# Side-chain swaps in a minibinder against a histidine kinase domain

The target is the dimerisation/phosphoacceptor domain of a signal transduction histidine kinase protein from an Acidobacteriota bacterium. Its site is a helical face combining hydrophobic side chains with charged and polar ones. The 90-residue binder meets it mainly through helices 2 and 3.

Target sequence: MDFDFREARNSLHQLNNKIAQILAYAELLQMSLTNEKQKERIKLVIAGALESREITAKLMRDMPKVGPTQEA

Starting binder: QEEEEEYRRARRRFRRLLRYIYEEFEEEEEEEEEFSFEFSSDDLEALKQLLRSIARLVKKLLKSPGGGELLEAVLKVLALAMELYELIKD

Binding has not been measured; every structure and outcome here is a computed prediction. Each mutant is made from, and compared with, the best design so far, called the incumbent. Swaps are always in the binder.

## Y22D

Y22D leaves predicted affinity about unchanged. Neither tyrosine nor aspartate at this helix 1 position makes lasting contact with the target, which probably explains the indifference. The incumbent stays.

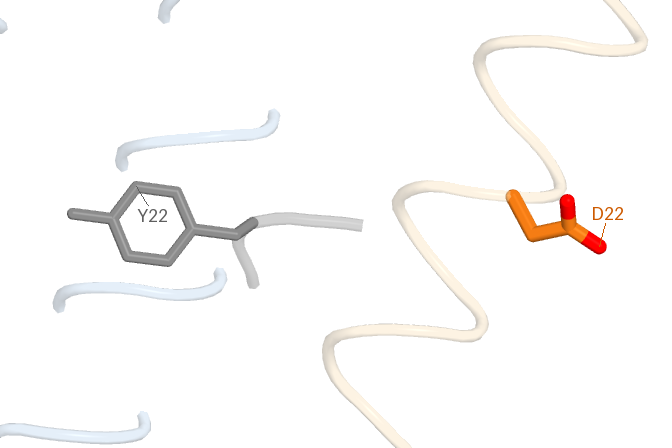
Y22D, with the old binder overlaid on the new pose and no target residue near enough to draw; close-ups show old side chains gray, new ones orange and target residues blue. Each close-up shows one of several predicted models, with close polar atoms joined by dashes; only those that persist from model to model count as bonds in the text.

## L61Q and A81F

This mutant shows far poorer predicted binding and is dropped. L61 in helix 2 only grazes target S11, while A81 in helix 3 packs against target I22. The mutant cannot be placed reliably. Phenylalanine may overfill alanine's space, but the polar glutamine could also contribute.

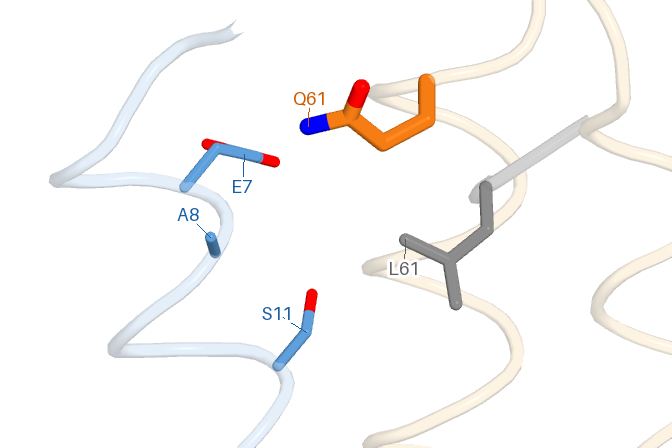
L61Q overlaid on the earlier pose, near target E7, A8 and S11.

## K60P and V74G

In silico, this pair is roughly neutral, so the incumbent stays. Proline removes helix 2's salt bridge to target E7, and glycine in helix 3 keeps little of valine's contact with target L15. Binder D43 leaves target Y25, but binder A46, L50 and L57 gain contacts with target Y25, I22 and Q14, respectively, perhaps compensating.

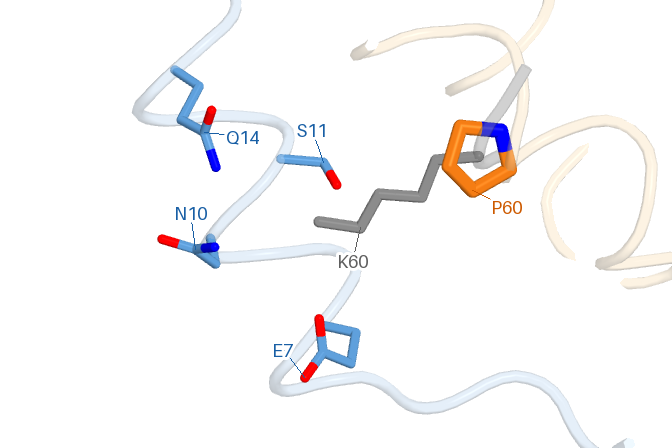
K60P beside target E7, N10, S11 and Q14.

## D43M and L87N

These swaps sharply lower predicted affinity and are discarded. D43 in helix 2 rests against target Y25, and L87 in helix 3 against target Q38, R41 and I42. No dependable pose remains. Losing leucine's hydrophobic surface is a plausible cause, though this mutant cannot separate the swaps.

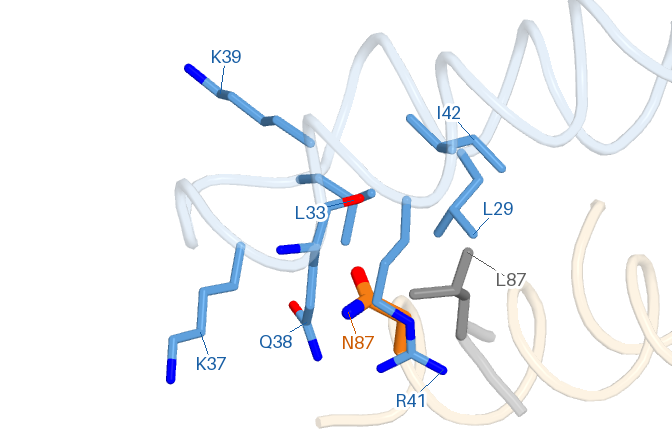
L87N overlaid on the earlier pose, with target L29, Q38, R41 and I42 among its neighbours.

## L70F

The L70F mutant shows poorer modelled binding and is not kept. In helix 3, leucine contacts target A8 and L12; phenylalanine loses A8 and reaches target S11, L15 and L59. Wider contact brings no benefit, possibly because the rigid ring fits less well.

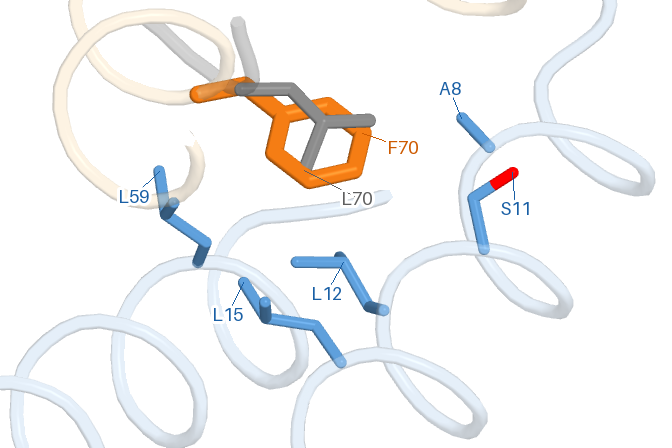
L70F among target A8, S11, L12, L15 and L59.

## L50T and L70F

Computationally, this pair is a downgrade, and the incumbent stays. L50 in helix 2 lies against target K18 and Q21, and L70 against target A8 and L12. The pose becomes uncertain, which does not happen with L70F alone, suggesting that the small, polar threonine supports the interface less well.

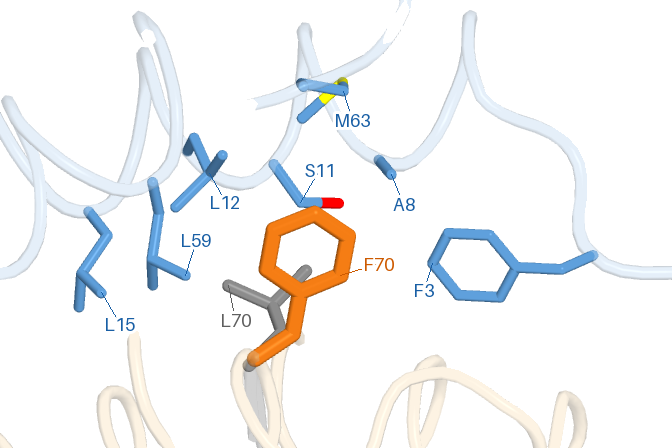
L70F with nearby target residues, including A8, L12, L15 and L59.

## E83R

E83R greatly reduces predicted affinity and is rejected. The helix 3 glutamate forms a salt bridge with target R41 and touches target V45. With arginine, no reliable pose emerges, probably because charge attraction becomes repulsion.

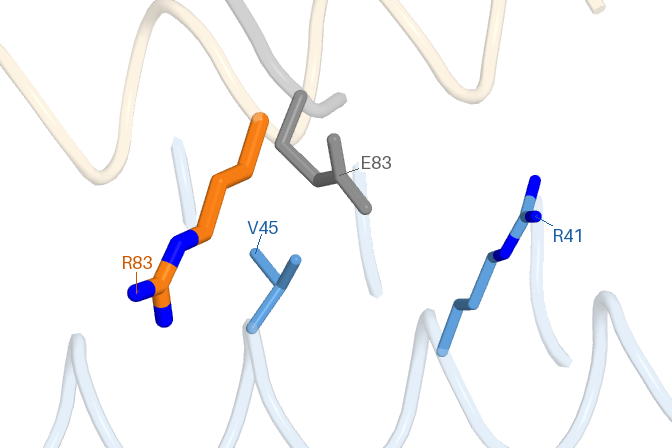
E83R beside target R41 and V45.

## S53Q and V77I

This mutant shows much weaker predicted binding and is dropped. S53 in helix 2 hydrogen-bonds to target K18, and V77 in helix 3 sits against target L15 and I19. Both replacements are larger, and the mutant's placement is uncertain. Either could crowd a close fit.

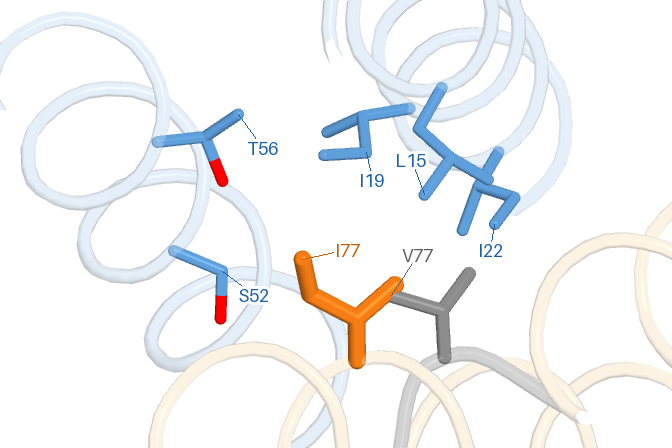
V77I near target L15, I19, I22, S52 and T56.

## A46L

In silico, A46L is a step down and is not retained. The helix 2 alanine only brushes target Y25, and leucine yields no trustworthy pose. There may be too little room beside the ring for a larger side chain.

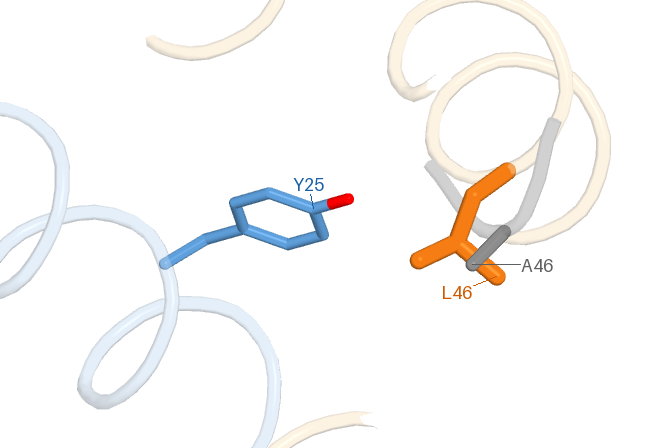
A46L next to target Y25.

## A73N

A73N raises predicted affinity and becomes the incumbent. The helix 3 alanine hardly reaches target L15. Asparagine packs against target L15, S52 and I55, and hydrogen-bonds to the S52 backbone and the S52 and T56 side chains. Binder L70 also gains target L59. An amide can both donate and accept hydrogen bonds, which likely suits this hydroxyl-bearing patch.

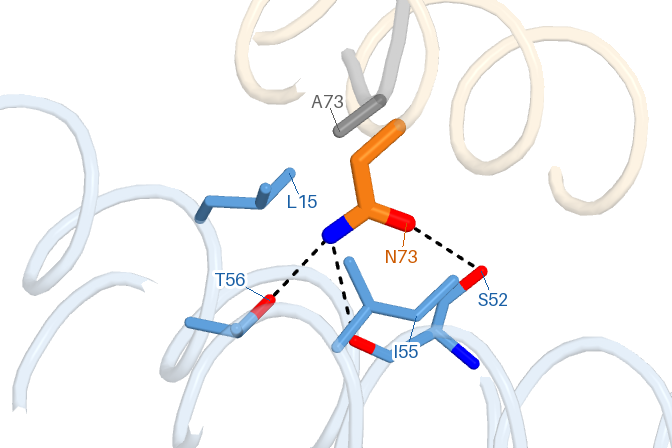
A73N with target L15, S52, I55 and T56.

## L87N

The L87N mutant shows far poorer predicted binding and is discarded. Leucine's packing against target Q38, R41 and I42 gives way to an unreliable pose. The swap is thus damaging without D43M, probably because a short amide cannot cover I42 and the aliphatic stem of R41.

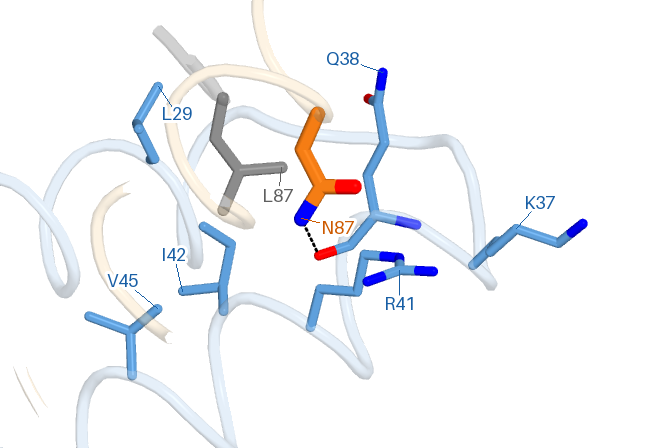
L87N near target L29, K37, Q38, R41, I42 and V45.

## F14H and L57W

This pair computes as a downgrade, so the incumbent stays. Position 14 in helix 1 stays clear of the target with either residue. In helix 2, tryptophan retains leucine's contacts with target S11 and L15 and adds target Q14. The contacts do not explain the loss; ring bulk or an effect of histidine on the binder's fold could be responsible.

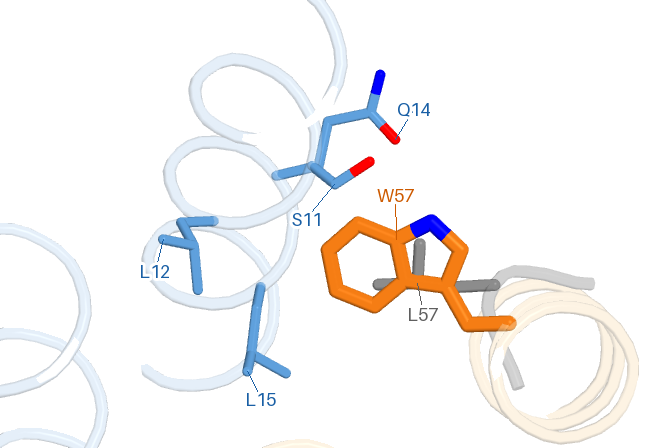
L57W against target S11, L12, Q14 and L15.

## L50A and L57Y

These swaps lower predicted affinity steeply and are dropped. The helix 2 leucines cover target K18 and Q21 (L50) and target S11 and L15 (L57). The mutant has no dependable pose. Alanine may leave a gap, tyrosine may crowd its neighbours, or both.

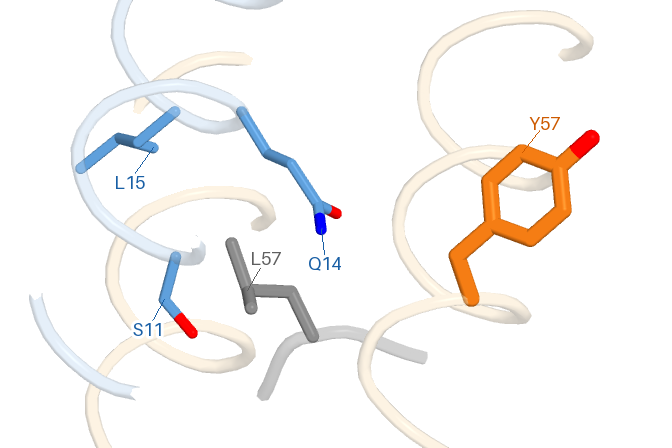
L57Y overlaid on the earlier pose, near target S11, Q14 and L15.

## F14M and V77H

This mutant shows much poorer modelled binding and is rejected. Binder F14 has no lasting target contact, whereas V77 meets target L15 and I19. The mutant cannot be positioned with confidence. A larger, polar histidine against these hydrophobic residues is the likelier cause, though it is not isolated.

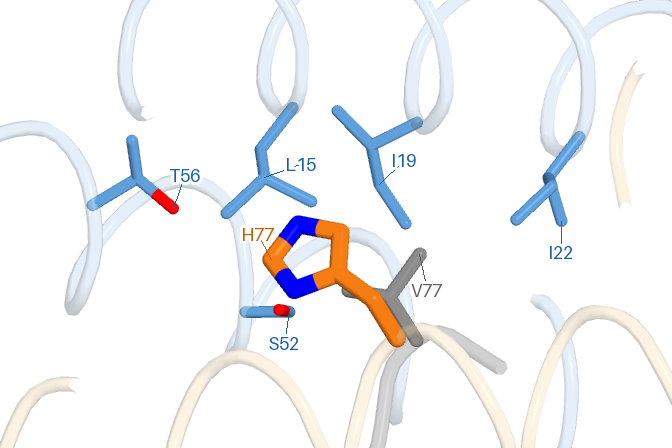
V77H near target L15, I19, I22, S52 and T56.

## F35Y and L87F

In silico, this pair loses ground and is not kept. Loop position 35 makes no persistent target contact before or after. At 87, phenylalanine keeps target Q38 and R41 and gains target L29 and L33, but loses target I42. That shift may be a poor trade.

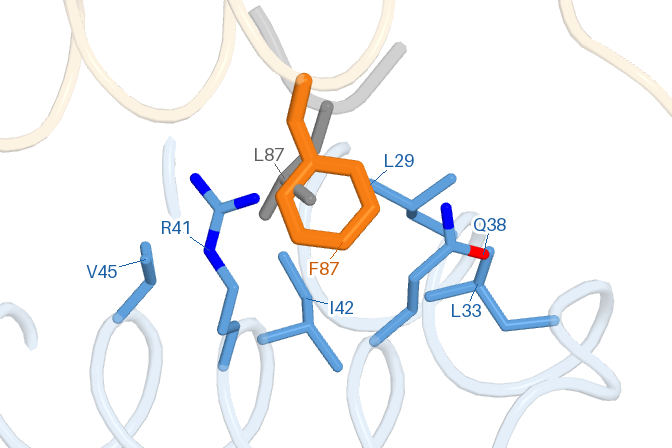
L87F among target L29, L33, Q38, R41, I42 and V45.

## L50I and D90Q

These swaps greatly raise predicted affinity, and both enter the incumbent. Isoleucine keeps target K18 and Q21 and adds target I22 and Y25. At the binder's C terminus, aspartate skims target Q38 and R41, and glutamine only Q38. Binder L57 gains target Q14, while binder S53 loses its hydrogen bond to K18. Broader hydrophobic packing at 50 is a plausible explanation, but neither swap is tested alone.

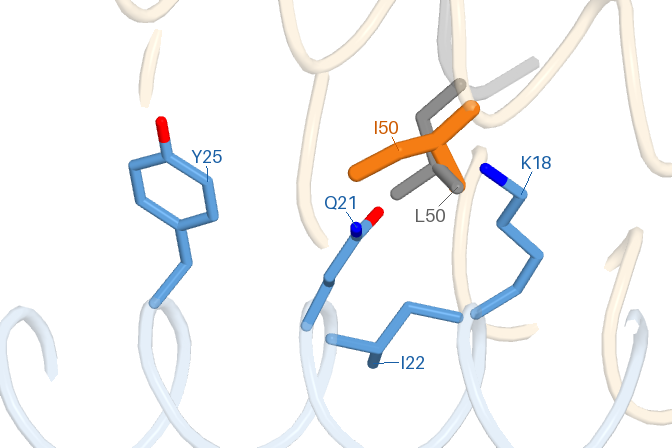
L50I against target K18, Q21, I22 and Y25.

## E69Q and K76L

This mutant shows poorer predicted binding and is dropped. Both positions lie in helix 3: 69 still packs against target L59, and 76 still only grazes target S52. The contacts offer no explanation, although each swap removes a charge.

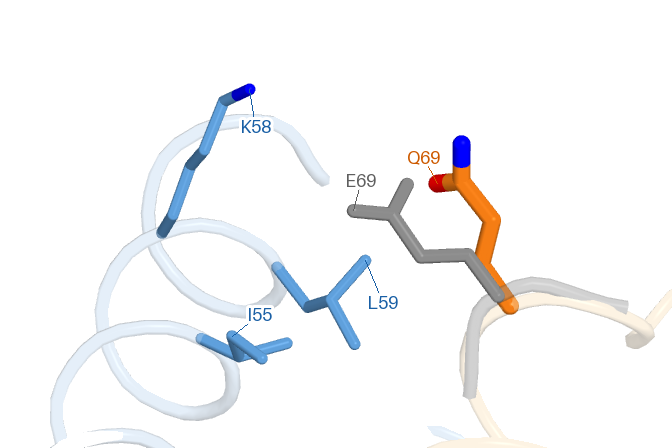
E69Q near target I55, K58 and L59.

## L57I and V74T

Computationally, this pair is an upgrade and becomes the incumbent. In helix 2, isoleucine keeps target Q14 and L15 but releases target S11. In helix 3, threonine, similar in shape to valine, still meets L15. A subtly better fit around L15 is possible, but the contacts do not show which swap helps.

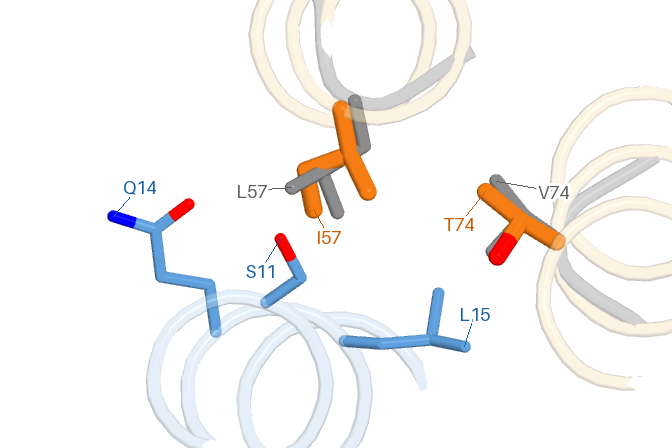
L57I and V74T with target S11, Q14 and L15.

## The final design

The best design carries L50I, L57I, A73N, V74T and D90Q. It is predicted to bind far better than the start, with a confidently modelled interface.

Final binder: QEEEEEYRRARRRFRRLLRYIYEEFEEEEEEEEEFSFEFSSDDLEALKQILRSIARIVKKLLKSPGGGELLENTLKVLALAMELYELIKQ

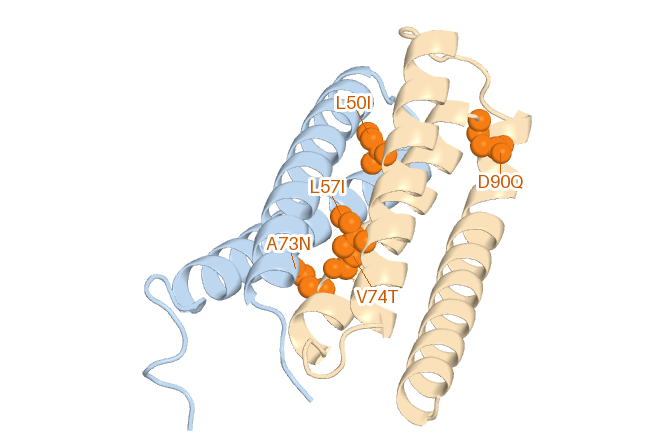
The final complex, with the target pale blue, the binder pale orange and side chains that differ from the start as orange spheres.

## What this target wants

The predictions favor compact, mostly aliphatic side chains along the target's hydrophobic stripe. Binder I50 covers target K18, Q21 and Y25, while I57, T74 and V77 surround target L15. Binder L70 meets target A8, L12 and L59, and L87 meets target I42 and its neighbours. Binder F39, L80, L84 and I88 extend the packing but are untested.

Polar groups are favored where they have partners: asparagine at 73 for target S52 and T56, and glutamate at 83 for target R41. The salt bridge from binder K60 to target E7 appears more dispensable.

The predictions argue against arginine at 83, asparagine at 87, leucine at 46 and phenylalanine at 70. Evidence from paired swaps also cautions against aromatic rings at 57, 81 and 87, larger residues at 77, and smaller ones at 50. Shape and chemical matching appear to matter more than added bulk.